User: My target is a cyclic-phosphate processing receiver domain-containing protein from Coprobacillaceae, possibly just one domain of it. How does this nanobody sit on it?

Target: YYVCLGAAGGKEWKVNMKLFVDDVRDPVGEGFTVVRQYKQAVLLLDLLEFDFISLDYDIQDGYTGLDILKYMSDNNKYPKSQLNIHSTHSIGSVAMYKYAKEHFPHNIRITQNTIR

Starting nanobody: QVKLQESGGGLVQPGESLTLSCAVSVRVSDLLEVGWYRQAPGKQREMVASIYKFGKTSYLDSVKGRFTVSRDNTKNTVKLQMNSLKPEDTAIYYCNAYLLRRGILNEYWGQGTQVTVSS

Predicted complex (target, then binder):
């Protein structure tokens, strides 16, 4: 949920929020919220809506991006428009893509763009 | 930098009550989540009670019905009312908060306050 603060202050809680989950790297583009841990990702998914979510496979503390996808489908916490998988981990990236295609609503675009 | 300062801990007998307070250095309504964790000697730290930004609360099963978390947006404090205290509630209690600012999620911890329930 967002609070619009007017022209000068409203930009911090825009409806076009983007989530980037990666244990090491930062996104290339603007407007991302970046988290490094599974717990932080699920906290934000529980409390906020994101238009775009980009996930790595390797996450801290033994979790993976696949674990985040399972959490999303188990709890109906989806991006409004697009899920991206930015992992270069070949086996993990394929598993994540297959899982998302199988379990996510069909209106959500699923991509494997490794440019973050 | 968010600062969290706990107070209200102490030594009590079983069945008694305590109120913990956490003073927050930013508007408490700006936090995504604020609440209480506890850690007993030799045990892992565990969530006790939390308030989310939009008012939902969450509790550890073993404290439901006995503990109540609340916030006061005017005084910028978070309180934990602990009723019907038991020896197993003995722990250091920590205030914990998450703030999302300019796309960065930060977690903050207080120093902790000791609660001891004598047997």
């Amino acid at each position: 949920y967002y609070v619009c603060l007017g022209a000068a202050g409203g930009k911090e809680w825009k409806v076009n929020m983007k989530l980037f989950v990666d244990d090491v790297r930062d996104p290339v583009g603007e407007g991302f919220t970046v988290v490094r841990q599974y717990k932080q990702a699920v906290l934000l998914l529980d409390l906020l809506e994101f238009d775009f979510i980009s996930l790595d496979y390797d996450i801290q503390d033994g979790y993976t991006g696949l674990d985040i996808l399972k959490y999303m489908s188990d709890n109906n916490k989806y991006p409004k428009s697009q899920l991206n998988i930015h992992s270069t981990h070949s086996i993990g990236s394929v598993a994540m893509y297959k899982y998302a295609k199988e379990h996510f609503p069909h209106n959500i675009r699923i991509t494997q763009n490794t440019i973050r | 930098q968010v600062k969290l300062q706990e107070s209200g801990g102490g030594l009590v007998q079983p069945g008694e009550s305590l109120t913990l307070s956490c003073a927050v250095s930013v508007r408490v309504s700006d936090l995504l989540e604020v609440g209480w964790y506890r850690q007993a000697p030799g045990k892992q730290r565990e969530m006790v009670a939390s308030i989310y930004k939009f008012g939902k609360t969450s509790y550890l099963d073993s404290v439901k019905g006995r503990f109540t978390v609340s916030r006061d947006n005017t005084k910028n404090t978070v309180k934990l009312q602990m009723n019907s205290l038991k020896p197993e509630d003995t722990a250091i209690y920590y205030c914990n908060a998450y703030l999302l600012r300019r796309g960065i999620l930060n977690e903050y911890w207080g120093q902790g306050t000791q609660v001891t329930v004598s047997s």

Expert: It has no dependable placement, so its contacts are unknown. All structures and binding effects here are computed predictions, not laboratory measurements. Numbering runs sequentially along each chain rather than by an antibody scheme. Every swap is in the binder, and each mutant is compared with the parent, the best design so far.

User: What does F54L do in CDR2?

Expert: Phe54 has no assignable partner. The swap is predicted to diminish binding. The mutant's placement is also uncertain, so contacts cannot say why.

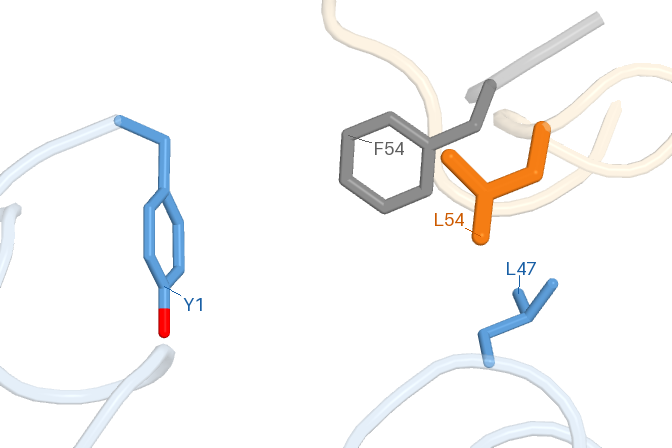
F54L with target Tyr1 and Leu47, showing the old side chain in gray, the new in orange and target residues in blue. Each close-up shows one of several predicted models, with close polar atoms joined by dashes; a bond that most other predictions lack is treated as absent in the text.

User: And L32F in CDR1 with L105I in CDR3?

Expert: Neither leucine has known contacts. The modelled interaction gets weaker. The binder remains unplaced, and neither swap can be blamed individually.

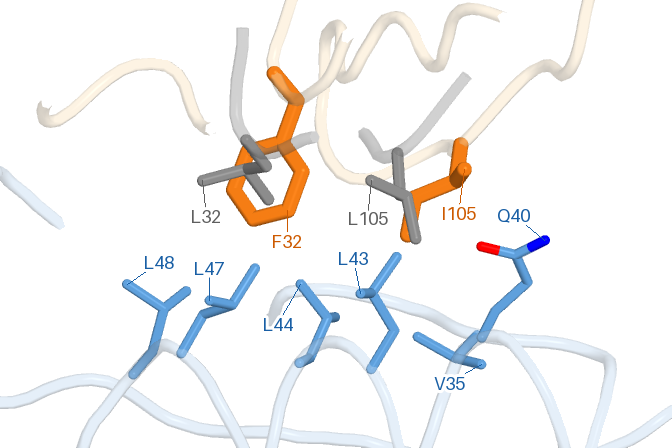
L32F and L105I with target residues including Val35, Leu44 and Leu47.

User: What about Y98F in CDR3?

Expert: This removes the hydroxyl from Tyr98, whose partners are unknown. It is predicted to be harmful, with no reliable structure to explain it.

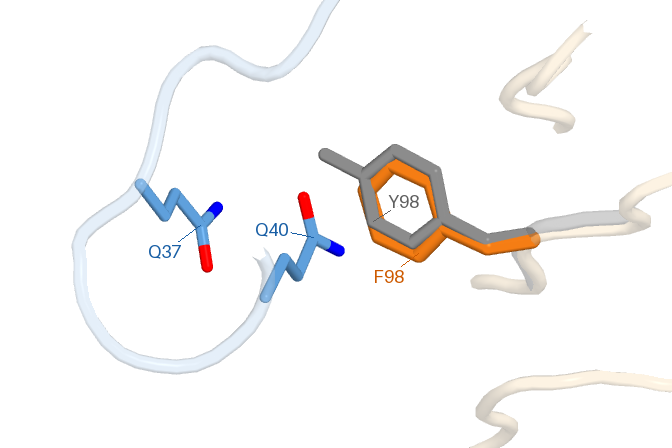
Y98F with target Gln37 and Gln40, the old binder laid onto the new pose.

User: How about Y52R in CDR2 with R101E in CDR3?

Expert: Neither Tyr52 nor Arg101 has known contacts. The pair is predicted to boost binding greatly, and this mutant becomes the parent. The binder now takes a definite position, with Arg52 lying against Leu43 and Asp46 on a target helix and forming a salt bridge to that aspartate. Binder Glu101 makes no lasting contact. Arginine plausibly suits this spot by offering a long nonpolar stem to the leucine and a positive tip to the acid, though this mutant cannot separate the swaps.

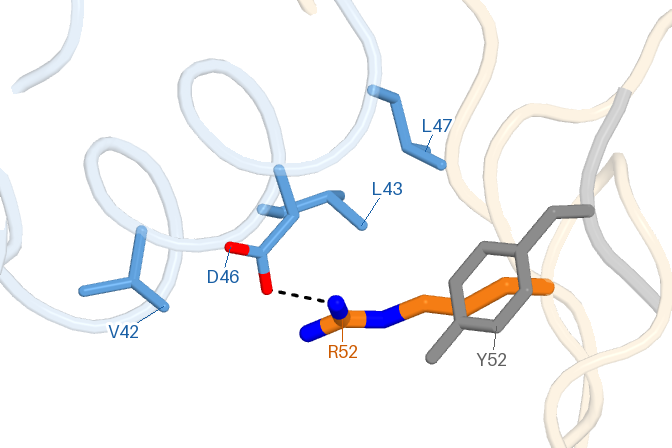
Y52R with target Val42, Leu43, Asp46 and Leu47.

User: What does F54L do on this parent?

Expert: Phe54 rests against target Leu47. With the swap, the modelled interaction gets weaker. Leu54 holds no consistent contact, suggesting that it lacks the ring's reach.

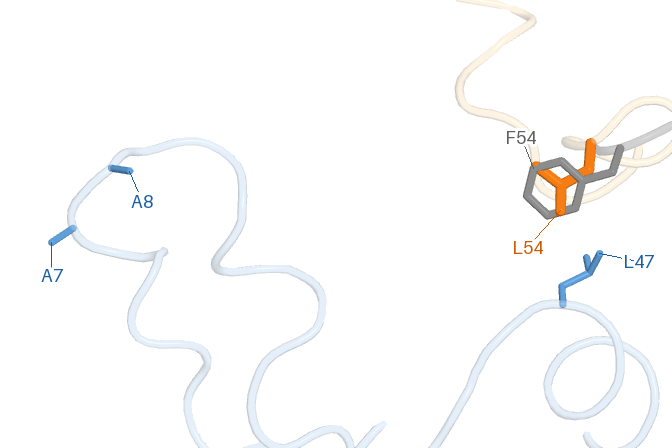
F54L with target Ala7, Ala8 and Leu47.

User: And L32V with R52F?

Expert: Leu32 touches target Leu47, while Arg52 meets target Leu43 and Asp46. The pair is predicted to be very harmful. The placement becomes uncertain, perhaps because phenylalanine cannot form the salt bridge, although the shorter valine may contribute.

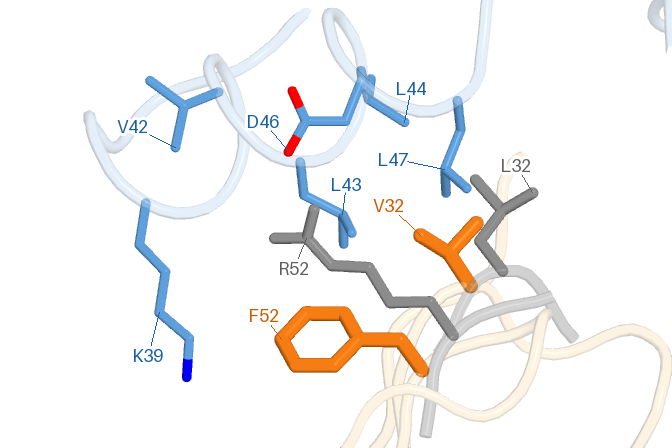
L32V and R52F with target residues including Leu43, Asp46 and Leu47.

User: What about Y98F now?

Expert: Tyr98 lies against target Gln40 and Leu43. The swap is predicted to diminish binding. Phe98 keeps the leucine contact but loses the glutamine, and binder Arg52 no longer fits closely against target Asp46. The hydroxyl may help seat the binder along the helix.

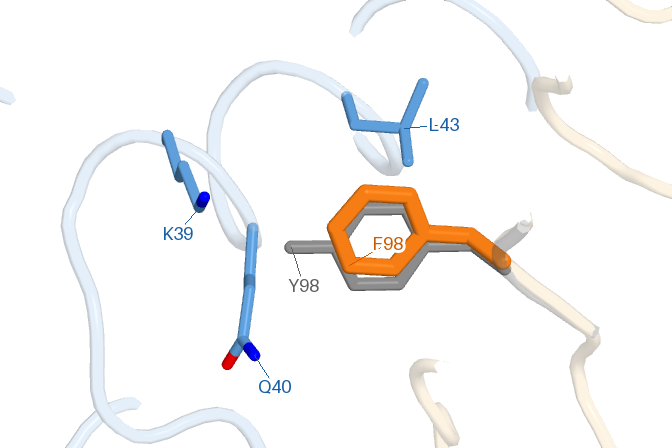
Y98F with target Lys39, Gln40 and Leu43.

User: And E33Y in CDR1 with R52Y?

Expert: Glu33 and Arg52 both touch target Leu43, and the arginine pairs with target Asp46. The modelled interaction gets much weaker. No reliable arrangement remains, which could reflect the lost charge pair, added bulk at binder position 33, or both.

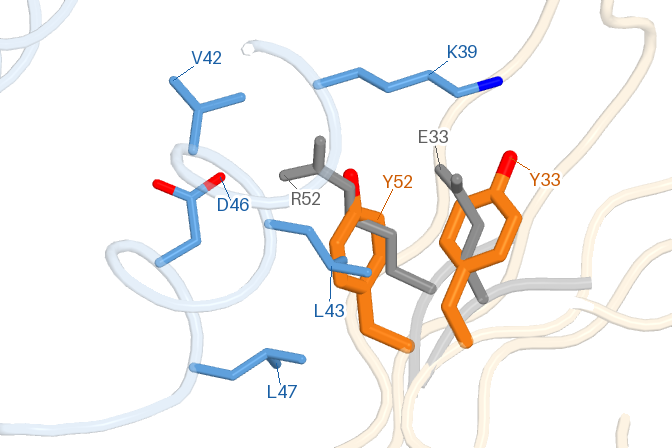
E33Y and R52Y with target residues including Lys39, Leu43 and Asp46.

User: What does R52S do alone?

Expert: It replaces the arginine that meets target Leu43 and Asp46, and is predicted to diminish binding sharply. The binder shifts, leaving Ser52 against target Leu47. Binder Tyr98 loses target Gln40, and binder Gly103 loses its backbone hydrogen bond to target Thr33. Arg52 therefore seems to anchor the wider interface.

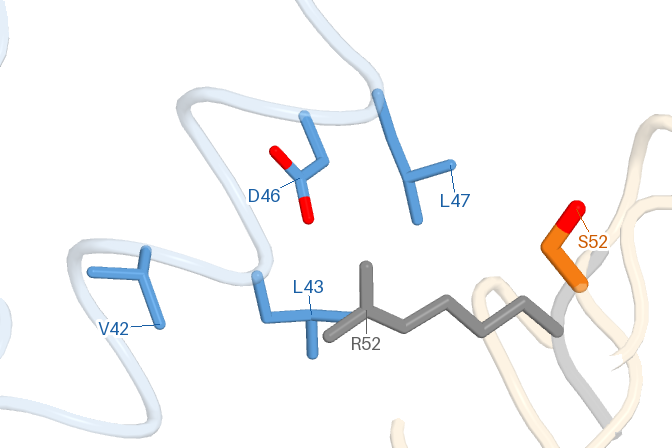
R52S with target Val42, Leu43, Asp46 and Leu47.

User: And R52G?

Expert: This removes the side chain reaching target Leu43 and Asp46. It is predicted to be very harmful. The binder has no settled position, probably because glycine supplies neither charge nor contact surface.

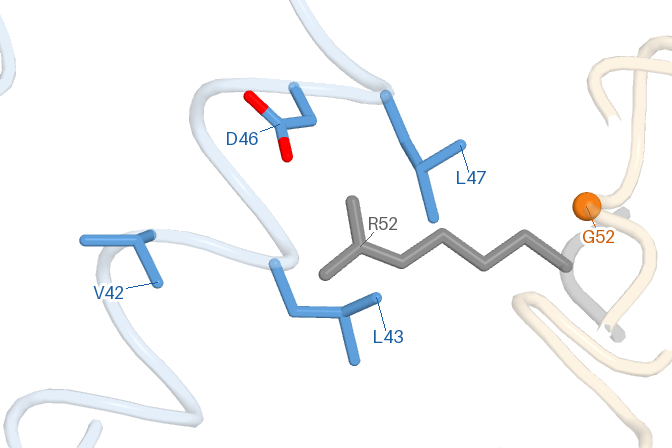
R52G with target Val42, Leu43, Asp46 and Leu47.

User: What about R52I?

Expert: A branched hydrophobic residue replaces the arginine beside target Leu43 and Asp46. The modelled interaction gets far weaker, and the placement is unreliable. Nonpolar bulk apparently cannot substitute for arginine's length and charge.

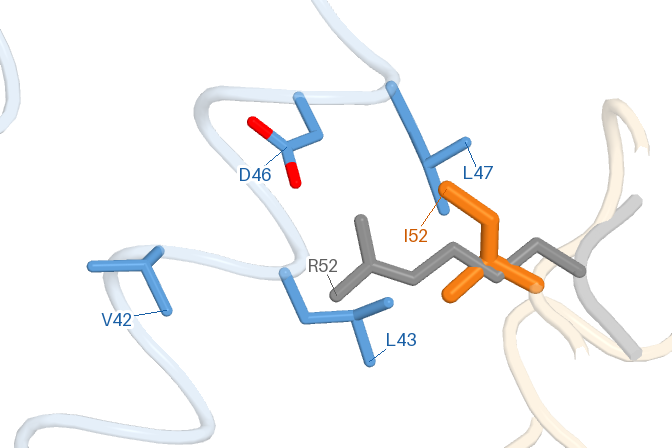
R52I with target Val42, Leu43, Asp46 and Leu47.

User: How do E33G and L105G fare together?

Expert: Glu33 touches target Leu43, and Leu105 nestles among target Val35, Gln40 and Leu44. The pair is predicted to diminish binding greatly. No trustworthy interface emerges. Lost packing or looser loops could be responsible, at either position.

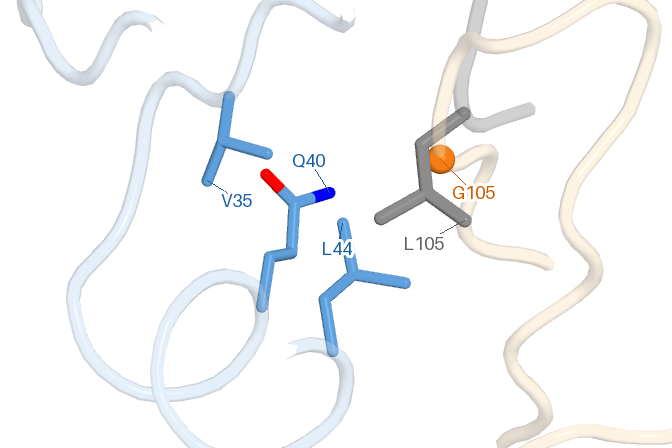
L105G with target Val35, Gln40 and Leu44.

User: And E33W alone?

Expert: Glu33 sits against target Leu43. Tryptophan there is predicted to be very harmful. The mutant cannot be placed reliably, so the reason is tentative: the rings may crowd the helix, or the negative charge may matter.

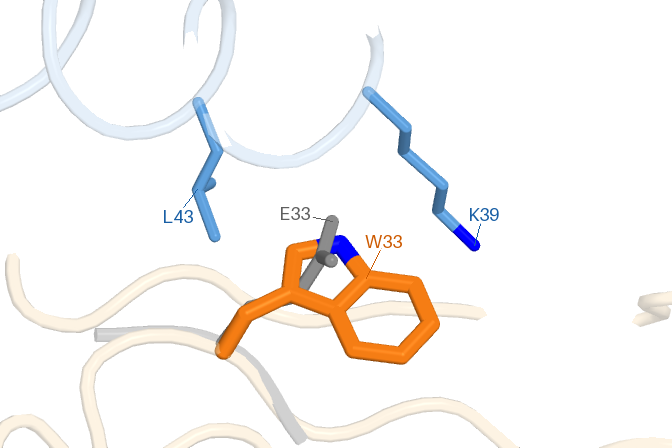
E33W with target Lys39 and Leu43.

User: What does Y98D do?

Expert: Tyr98 spans target Gln40 and Leu43. The modelled interaction gets much weaker. Asp98 retains only the leucine contact. Binder Gly103 trades its hydrogen bond with target Thr33 for a backbone-to-backbone bond with target Val34, and binder Glu107 gains a salt bridge to target Lys39. These gains apparently cannot make up for tyrosine's broad surface and reach.

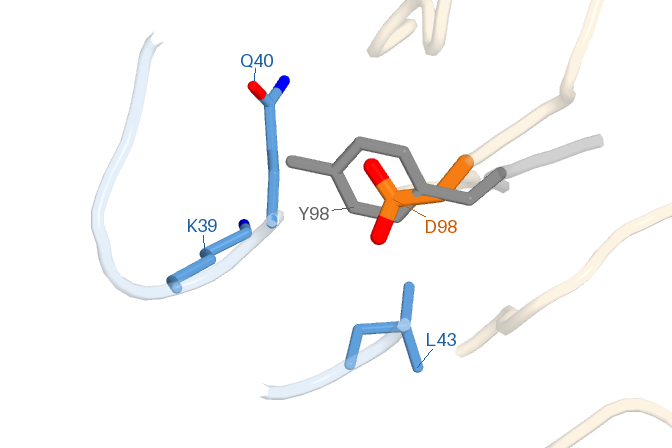
Y98D with target Lys39, Gln40 and Leu43.

User: How about L105H?

Expert: Leu105 contacts target Val35, Gln40 and Leu44, between a strand and a helix. The swap is predicted to diminish binding severely. The binder's position becomes doubtful, and polar histidine probably suits this largely greasy patch poorly.

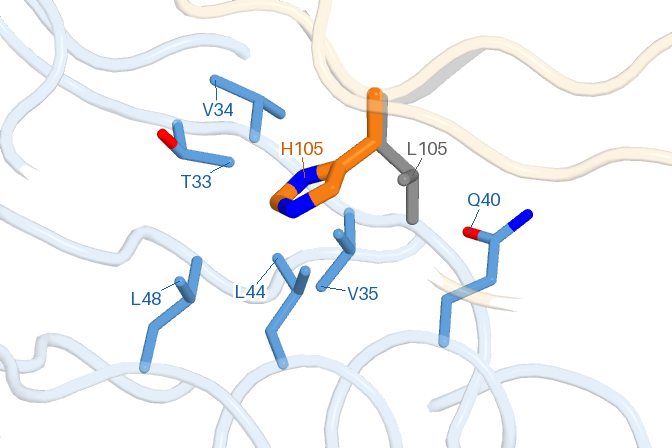
L105H laid onto the parent's pose, with target residues including Val35, Gln40 and Leu44.

User: And R52Y with Y98N?

Expert: Arg52 meets target Leu43 and Asp46, while Tyr98 meets target Gln40 and Leu43. Together the swaps are predicted to be very harmful. No dependable contacts remain, consistent with losing side chains that each appear important alone.

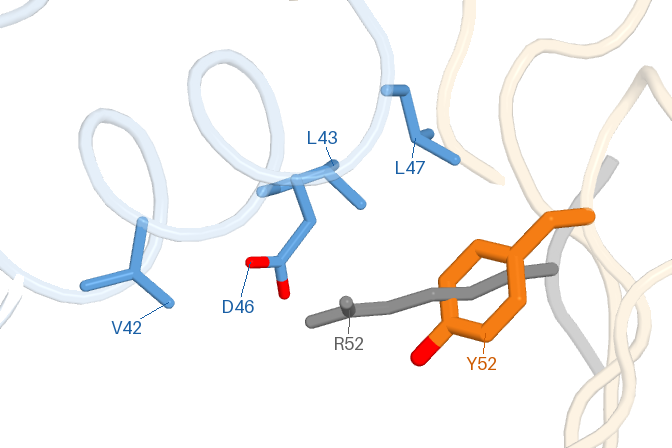
R52Y with target Val42, Leu43, Asp46 and Leu47.

User: What does N106S do in CDR3?

Expert: Asn106 has no persistent target contact. The modelled interaction gets stronger, making this mutant the parent. Ser106 has no regular partner either, but binder Phe54 gains target Leu5 while binder Leu105 loses target Val35. The contacts do not clearly explain the gain, which may come through loop shape.

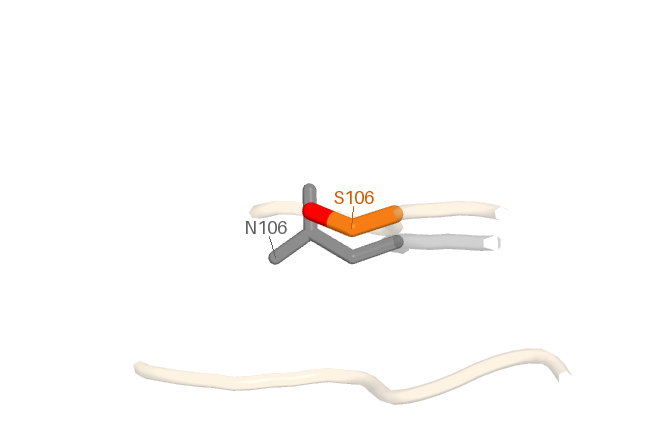
N106S, with no target residue close enough to draw.

User: And G103L in CDR3?

Expert: The backbone of Gly103 hydrogen-bonds to Thr33 on a target strand. The swap is predicted to be helpful and is carried forward. Leu103 keeps that bond and leans on Gly31 in a target loop, although binder Tyr37 loses a hydrogen bond to target Lys39. The added packing plausibly outweighs that loss.

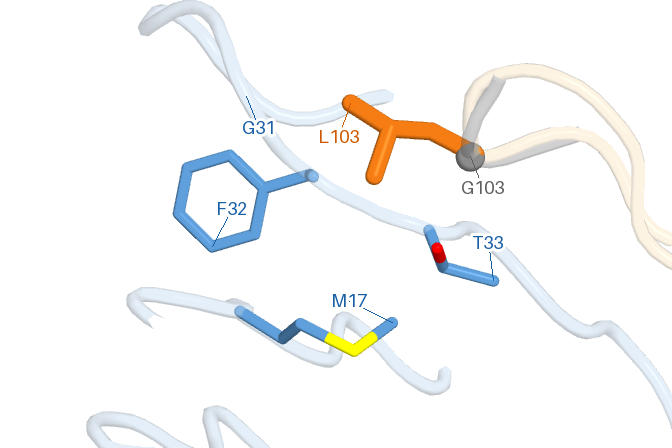
G103L with target Met17, Gly31, Phe32 and Thr33.

User: Which design is best overall?

Expert: The one carrying Y52R, R101E, G103L and N106S, whose modelled interaction is far stronger than the starting design's and whose interface is confidently predicted.

Final nanobody: QVKLQESGGGLVQPGESLTLSCAVSVRVSDLLEVGWYRQAPGKQREMVASIRKFGKTSYLDSVKGRFTVSRDNTKNTVKLQMNSLKPEDTAIYYCNAYLLERLILSEYWGQGTQVTVSS

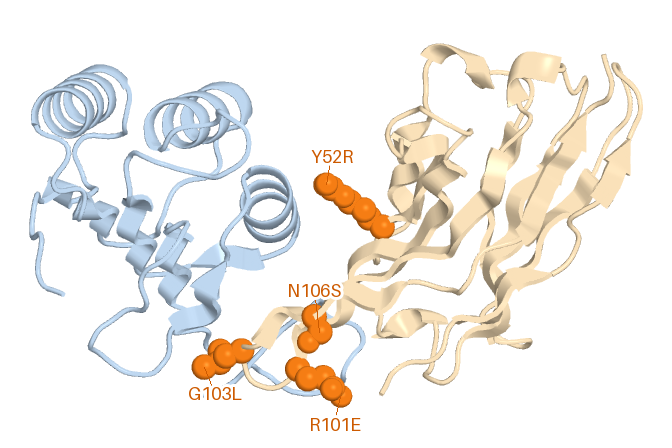
The final complex, with the target pale blue, the binder pale orange and side chains that differ from the start as orange spheres.

User: What does this target want from a binder?

Expert: The predictions favor covering the leucines of its helix while pairing with nearby charges. The clearest preference is a long, positive side chain at binder position 52, where arginine bridges to target Asp46 and lies against target Leu43 and Leu47.

They also favor the binder's aromatic Tyr98, hydroxyl included, against target Gln40 and Leu43, and its nonpolar Leu105 against target Gln40 and Leu44. Binder Glu33 is preferred to tryptophan beside target Leu43, and binder Phe54, which finishes against target Gly6, is preferred to leucine. In CDR3, Leu103 adds packing while keeping the backbone bond to target Thr33, and Ser106 seems to help indirectly.

Binder Leu32, Lys53 and Glu107 meet target Leu47, Leu5 and Lys39 respectively, the last through a salt bridge, but no mutant isolates their contributions or that of binder Glu101.

The predictions argue against small or hydrophobic replacements for Arg52, trimming Tyr98 or Phe54, tryptophan at position 33 and histidine at position 105.